# Side-chain requirements for a nanobody against a cyanobacterial DUF2007 protein

The target is a DUF2007 domain-containing protein from Cyanobacteriota, or possibly one domain of it: MSWITLRTTAMRWEAELMEQVLAAHGIPARIVDLGLTSYMGMGSPAALQVQSAHQWAARLLLSPIEEELESAD

The starting binder is a 120-residue nanobody, numbered sequentially along its chain: QVQLQESGGGLVQAGGSLRLSCAASGSTSIIFLMGWYRQAPGKQRELVAHSTRSGRANYADSVKGRFTISRDNAKNTVYLQMNSLKPEDTAVYYCNAYVVSSSNSLETYWGQGTQVTVSS

The predicted pose of the binder on its target:
């Protein structure tokens, strides 16, 4: 049972969204700050982690959300 | 504060159709993701479908091909078209929304639920 980094995000809320979607689908996840906590109030890079057994299911579930975050709307 | 108002539930015969609606009000913040969960008596709440603002969607395996999620972003409303309904679809259906505030904070909202009952 090992935690792996599924992806990193530029903003913590992005990781929180994905974590909550995973939790609502029964996939445990956690968020790790990447050490660049900014006193300037800008986004804080984060790593979204899941257990390795859930990696593929998590990637499939999050794919539409990741595509939405990357697109210029 | 965002408020979610569900409608469209009811009693229907197996094989029938229903269309659920959920309107979000009370915020100018971006509603990134809207979706539907359901909970049957004695069971855990489960995802039915969710959709991003641009219409990218996921569906539970049990509803693929029968249910269609869609959004009207101008009205901040999500719909769930439910076709070929089965008794197993009987549940309280909850709308939810994930909203990003102007301060880049994630906010999560749930509706009060609407009952769907499918008789055999």
């Amino acid at each position: 049972m090992s935690w792996i980094t599924l992806r990193t995000t530029a903003m913590r809320w992005e990781a929180e969204l994905m974590e909550q979607v995973l939790a609502a689908h029964g996939i445990p996840a956690r968020i790790v700050d990447l050490g660049l906590t900014s006193y300037m109030g800008m986004g804080s890079p984060a790593a979204l982690q899941v257990q390795s057994a859930h990696q593929w299911a998590a990637r499939l579930l999050l794919s539409p959300i990741e595509e939405e975050l990357e697109s210029a709307d | 504060q965002v408020q979610l108002q569900e409608s469209g539930g009811g009693l229907v015969q197996a094989g029938g159709s229903l269309r659920l609606s959920c309107a979000a009000s009370g915020s100018t913040s971006i509603i990134f993701l809207m979706g539907w969960y359901r909970q049957a008596p004695g069971k855990q709440r489960e995802l039915v479908a969710h959709s991003t603002r641009s219409g990218r969607a996921n569906y539970a395996d049990s509803v693929k091909g029968r249910f269609t999620i869609s959004r009207d972003n101008a009205k901040n409303t999500v719909y769930l078209q439910m076709n070929s309904l089965k008794p197993e679809d009987t549940a309280v259906y909850y709308c939810n929304a994930y909203v990003v505030s102007s301060s880049n904070s994630l906010e999560t909202y749930w509706g009060q639920g609407t009952q769907v009952t499918v008789s055999s």

The site is largely helical. Target Trp13, Leu17, Gln20 and Val21 meet the binder's CDR3, while target Ile65 lies against Phe32 and Leu33 of CDR1. CDR2 faces an acidic pair on the target, Glu67 and Glu68. Binder Arg56 forms salt bridges with both, and binder Thr52 and Ser54 hydrogen-bond to Glu68.

All structures and binding outcomes here are computed rather than measured. Each variant is made from, and compared with, the template, meaning the best design so far.

## 1. T52H/S54K

T52H/S54K is predicted to be a worse binder. His52 gives up threonine's hydrogen bond to target Glu68 and rests on Pro64 and Ile65, while Lys54 bonds to Glu68 only through its backbone. CDR1 loses contact with target Ile65, possibly displaced by the histidine ring.

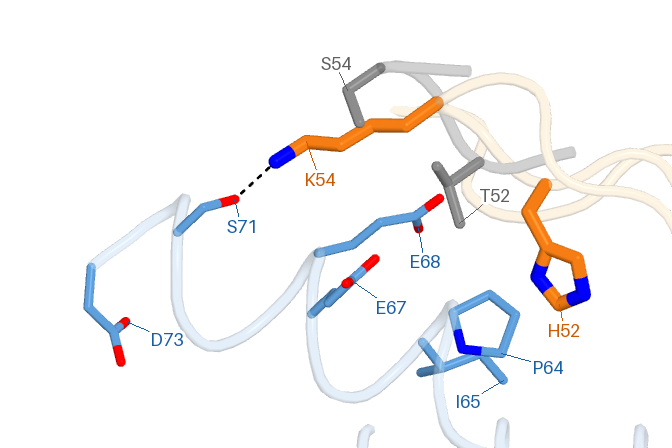
T52H/S54K beside target Pro64, Ile65, Glu67 and Glu68, with old side chains gray, new ones orange and target residues blue. Only one of the repeated predictions is pictured each time, with dashes for its possible hydrogen bonds; a bond that most other predictions lack is treated as absent in the text.

## 2. T52E/V100I/N104Y

T52E/V100I/N104Y is modelled as far looser than the template. No reliable complex emerges, so the new contacts are unknown. Glu52 replaces a hydrogen-bond partner of target Glu68 with a like charge, making repulsion plausible, although the changes near target Trp13 may contribute.

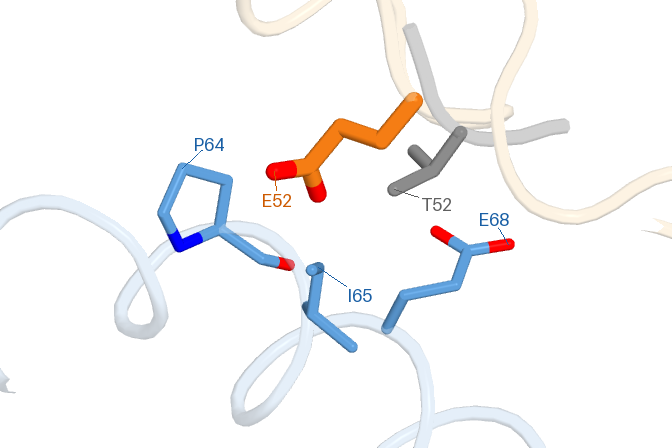
T52E with target Pro64, Ile65 and Glu68.

## 3. F32Y/S54A/N104V

With F32Y/S54A/N104V, predicted binding weakens. Tyr32 touches target Trp13 and Leu69 but leaves Leu17, Ile65 and Glu68. Ala54 lacks the hydroxyl that bonded to target Glu68, and Val104 keeps target Met11 but loses Trp13. Any of these losses could matter.

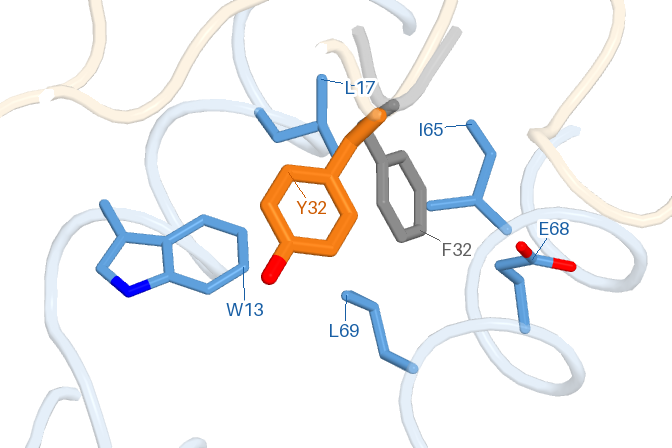
F32Y among target Trp13, Leu17, Ile65, Glu68 and Leu69.

## 4. T52S/Y98F

With T52S/Y98F, the binder is expected to hold the target far less firmly. Ser52 preserves the hydrogen bond to target Glu68, and Phe98 keeps target Leu17 and Gln20 while losing Val21. CDR3 sheds a little packing elsewhere, but these modest differences do not explain so large a decline.

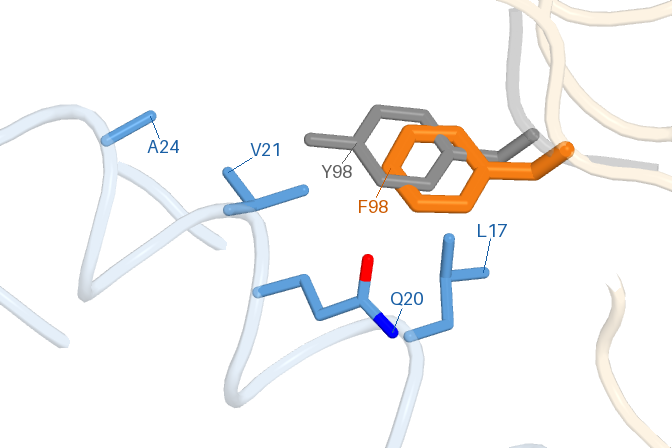
Y98F with target Leu17, Gln20, Val21 and Ala24.

## 5. T52H/S54H/N58A

T52H/S54H/N58A is predicted to be a much worse binder. Neither histidine retains a hydrogen bond to target Glu68, and Ala58 loses asparagine's hold on the target's Leu61 backbone and Pro64. As in the earlier His52 variant, CDR1 leaves target Ile65, again suggesting competition for that surface.

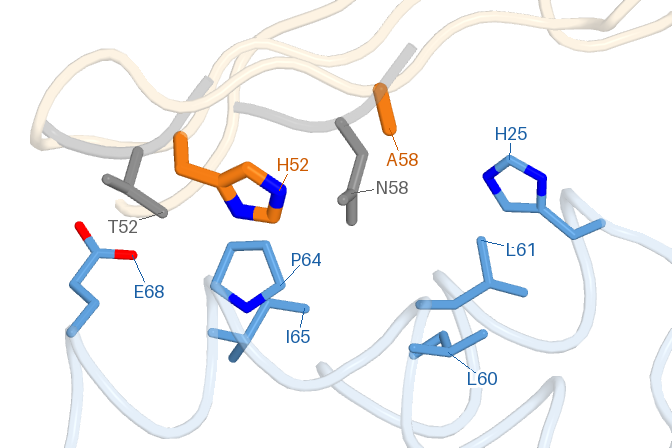
T52H/N58A near target Leu61, Pro64, Ile65 and Glu68.

## 6. F32W/S54Y/Y98L

F32W/S54Y/Y98L is modelled as looser than the template. Trp32 reaches target Trp13 and Ala72 but leaves Ile65, Tyr54 loses serine's side-chain bond to target Glu68, and Leu98 falls short of target Val21. New contacts around target His25 apparently do not compensate.

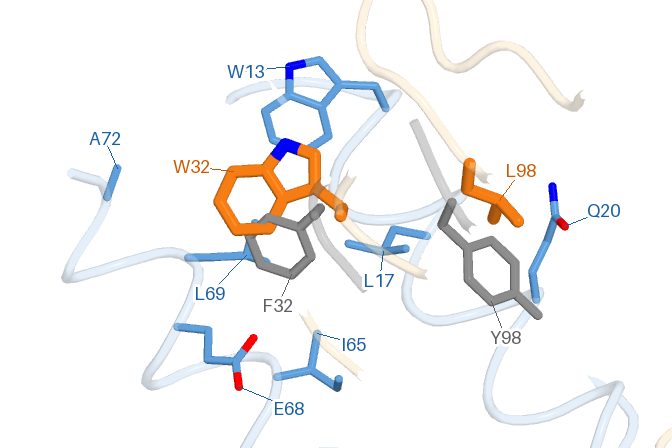
F32W/Y98L with target Trp13, Leu17, Gln20, Glu68 and Leu69.

## 7. L33V/S54D/N104G

With L33V/S54D/N104G, computed binding weakens sharply. The binder cannot be placed with confidence. Asp54 may repel target Glu68, and the shorter Val33 may miss target Ile65, but neither effect is isolated.

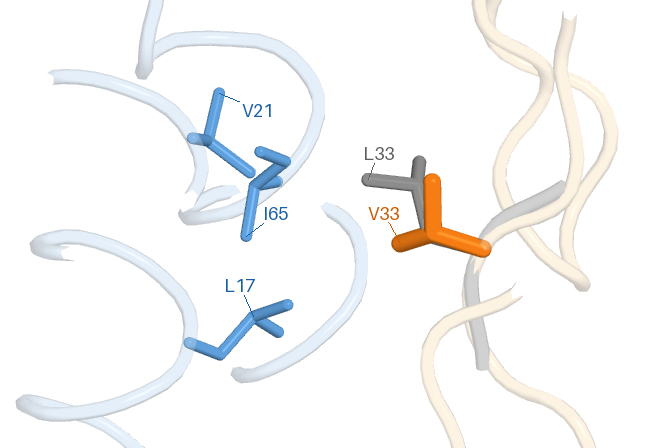
L33V laid onto the earlier design's pose, with target Leu17, Val21 and Ile65.

## 8. Y59A/N104G/S105R

With Y59A/N104G/S105R, the binder is expected to hold the target more firmly, and this variant becomes the template. Positions 59 and 105 make no steady contact before or after, and Gly104 gives up most of asparagine's packing on target Met11 and Trp13. The gains lie in the framework, where Arg45 hydrogen-bonds to the backbone of target Ala24 and Leu47 engages target His25 and Leu61. The benefit may therefore come indirectly, from how the binder sits.

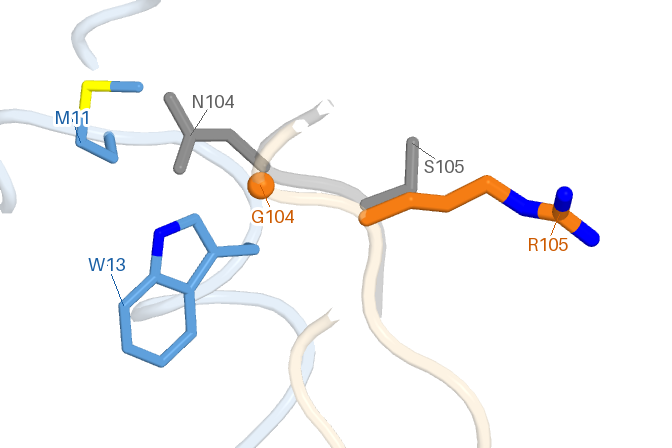
N104G/S105R near target Met11 and Trp13.

## 9. S54V/Y98W/T108V

S54V/Y98W/T108V is predicted to be a much worse binder. Each valine removes a hydroxyl, costing a hydrogen bond from position 54 to target Glu68 and from position 108 to target Gln20. Trp98 finds no new partners despite its size, and the recently gained framework hydrogen bonds disappear.

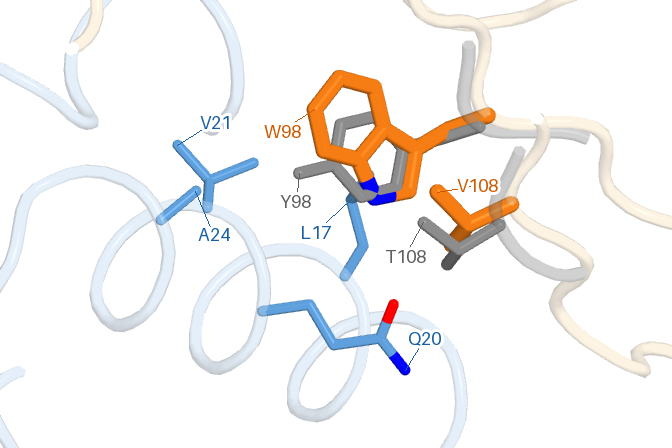
Y98W/T108V with target Leu17, Gln20, Val21 and Ala24.

## 10. S54A/R56L/L106Q

S54A/R56L/L106Q is modelled as far looser than the template, with no dependable arrangement of the complex. Leu56 cannot reproduce arginine's salt bridges, Ala54 lacks serine's hydroxyl, and Gln106 puts a polar amide where leucine met target Glu16 and Leu17. Both ends of the interface plausibly suffer.

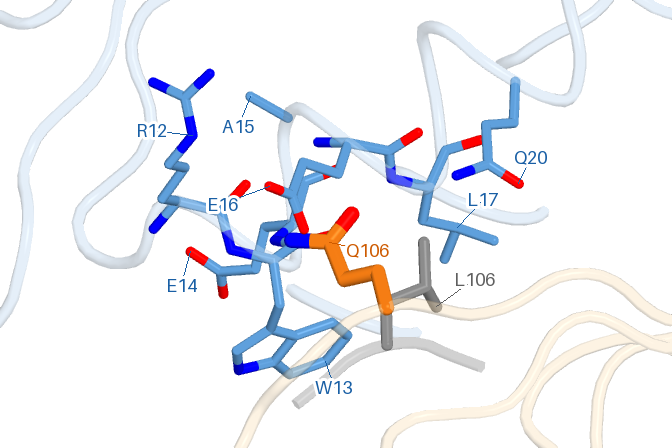
L106Q laid onto the earlier design's pose, with target Trp13, Glu16, Leu17 and Gln20.

## 11. T52S/R56F/G104I

With T52S/R56F/G104I, predicted binding weakens greatly, and the binder's placement is again uncertain. Like the preceding variant, this one removes the charge of Arg56, which suggests that its pairing with the target's glutamates matters. Ser52, however, also appears in an earlier large decline.

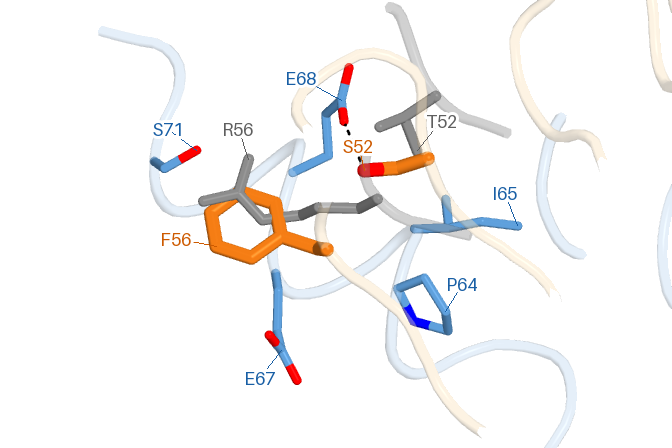
T52S/R56F beside target Pro64, Glu67 and Glu68.

## 12. S54N/L106I

With S54N/L106I, the binder is expected to hold the target less firmly. Asn54 preserves the hydrogen bonding to target Glu68, and Ile106 adds target Trp13 and Gln20 to leucine's partners. Binder Leu47 loses its backbone bond to target His25, but otherwise the contacts offer little explanation.

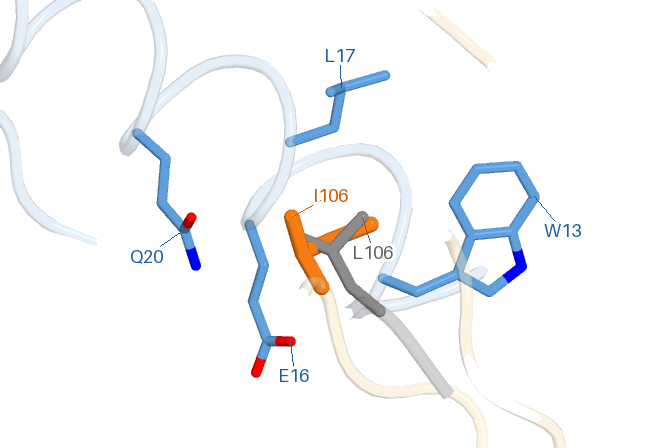
L106I with target Trp13, Glu16, Leu17 and Gln20.

## 13. F32P/L33I/R56D

F32P/L33I/R56D is predicted to be a much worse binder. Asp56 places a negative charge beside target Glu67 and Glu68, where arginine formed salt bridges. Repulsion is a likely contributor, although Pro32 also withdraws from target Ile65, Glu68 and Leu69. Ile33 keeps target Ile65 and adds Leu17.

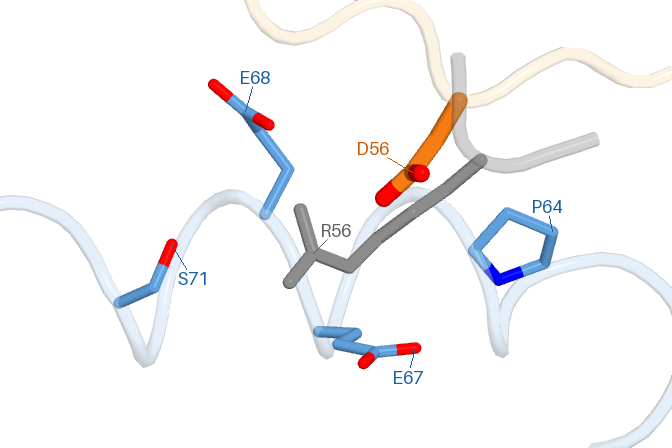
R56D near target Pro64, Glu67, Glu68 and Ser71.

## 14. T52R/G104D

T52R/G104D is modelled as about as tight as the template, which is retained. Arg52 trades the hydrogen bond to target Glu68 for a salt bridge with Glu67 and a bond to the Pro64 backbone. Asp104 lies against target Met11 and Trp13. Binder Arg56 meanwhile loses some packing, so gains and losses may cancel.

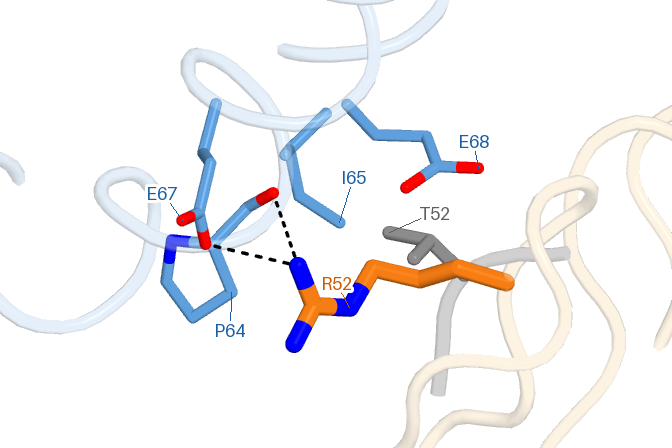
T52R with target Pro64, Ile65, Glu67 and Glu68.

## 15. H50K/R53Y/V100L

With H50K/R53Y/V100L, computed binding weakens sharply. In the template, His50 bonds to the backbone of target Leu61, Arg53 grazes target Glu68, and Val100 rests on target Trp13. The variant yields no trustworthy complex, leaving the cause unresolved.

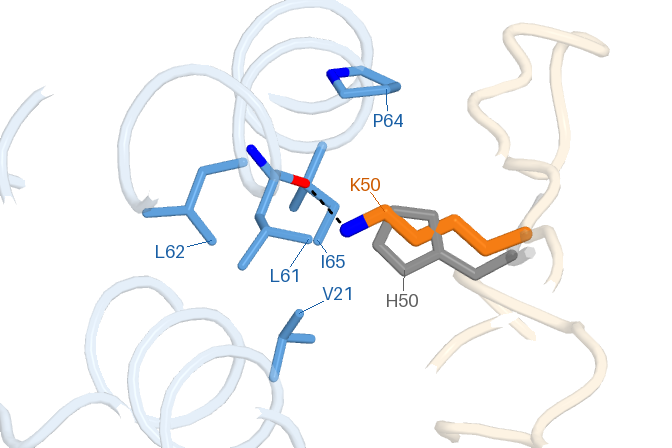
H50K near target Val21, Leu61, Pro64 and Ile65.

## 16. N58L/V100P

With N58L/V100P, the binder is expected to hold the target more firmly, and both changes enter the template. Leu58 exchanges a hydrogen bond to the backbone of target Leu60 for packing that extends from Pro64 to Ile65, a nonpolar patch suited to leucine. Pro100 stays on target Trp13 and may stiffen CDR3. The improvement comes despite lost framework hydrogen bonds to target Ala24 and His25.

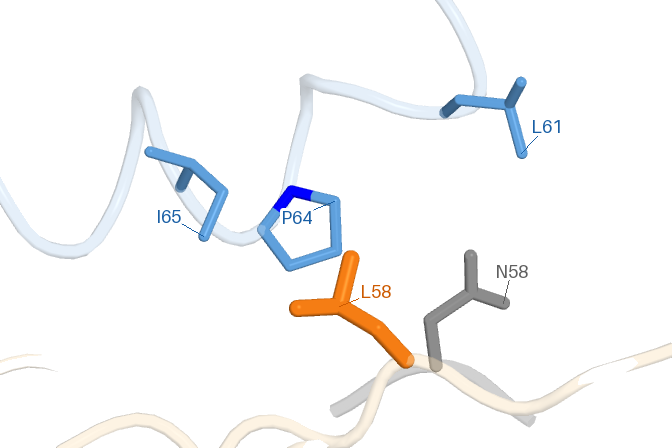
N58L with target Leu61, Pro64 and Ile65, the old binder laid onto the new pose.

## 17. F32V/S54R/G55N

F32V/S54R/G55N is predicted to be a better binder and becomes the template. Val32 keeps only target Trp13 and Leu17, Arg54 gives up serine's bonds to target Glu68 to lie against Glu67, and position 55 still makes no steady contact. Target Glu68 now forms a salt bridge with binder Arg53 instead of Arg56, and loses its hydrogen bond to binder Thr52. Charge alone is a doubtful explanation, since the Lys54 variant fares worse, so this rearrangement may matter.

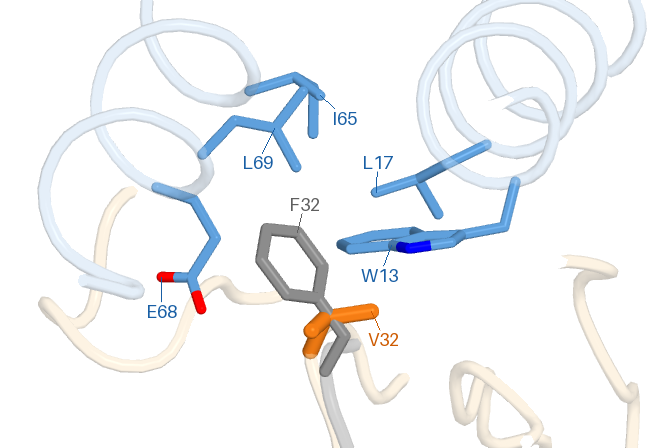
F32V among target Trp13, Leu17, Ile65, Glu68 and Leu69.

## 18. L33I/L58N/P100S

L33I/L58N/P100S is modelled as far looser than the template. Ile33 and Ser100 keep their predecessors' partners, but Asn58 only brushes the target where leucine covered Leu61, Pro64 and Ile65. This supports a role for nonpolar packing at position 58, although the loss of proline's rigidity or the branching of Ile33 could also count.

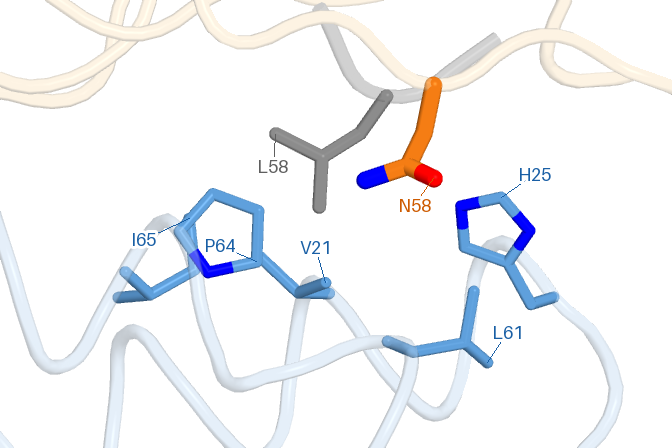
L58N with target His25, Leu61, Pro64 and Ile65.

## The final design and what the target favors

The best design is variant 17, which carries F32V/S54R/G55N/N58L/Y59A/V100P/N104G/S105R and is predicted to bind far better than the start: QVQLQESGGGLVQAGGSLRLSCAASGSTSIIVLMGWYRQAPGKQRELVAHSTRRNRALAADSVKGRFTISRDNAKNTVYLQMNSLKPEDTAVYYCNAYVPSSSGRLETYWGQGTQVTVSS

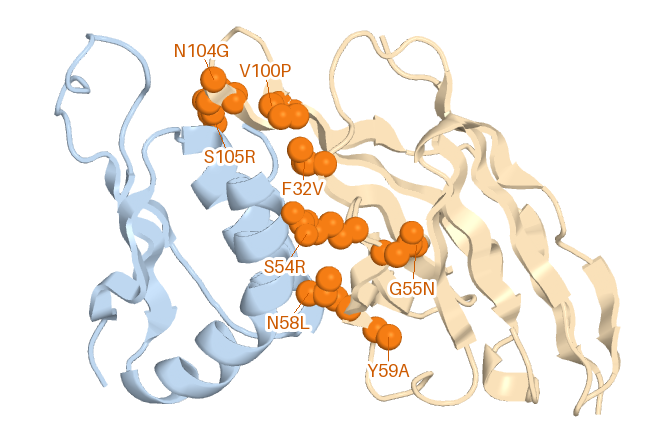
The whole final complex, with the target pale blue, the binder pale orange and side chains that differ from the start as orange spheres.

The final interface is modelled with confidence, but because changes always come in groups, individual preferences remain inferences. The predictions favor an arginine-rich CDR2, with Arg53 paired to target Glu68, Arg56 paired to target Glu67, and Arg54 alongside. In CDR3, Arg105 forms a salt bridge with target Glu16, although it also approaches the like charge of target Arg12.

Between these charged ends, the predictions favor nonpolar packing. Binder Leu58 covers target Leu61, Pro64 and Ile65, and binder Leu33 spans target Leu17 and Ile65. Binder Val32, Tyr98, Pro100 and Leu106 surround target Trp13 and Leu17, with the small Gly104 bonding to the Trp13 backbone. Framework Tyr37 and Leu47 rest on target Ala24.

The predictions disfavor variants with an acid at binder position 52, 54 or 56, with histidine or serine at 52, or without Arg56, Tyr98 or Leu106. Extra bulk is no dependable gain: they favor positive charge facing the glutamates and well-fitted hydrophobic side chains over the helical surface between them.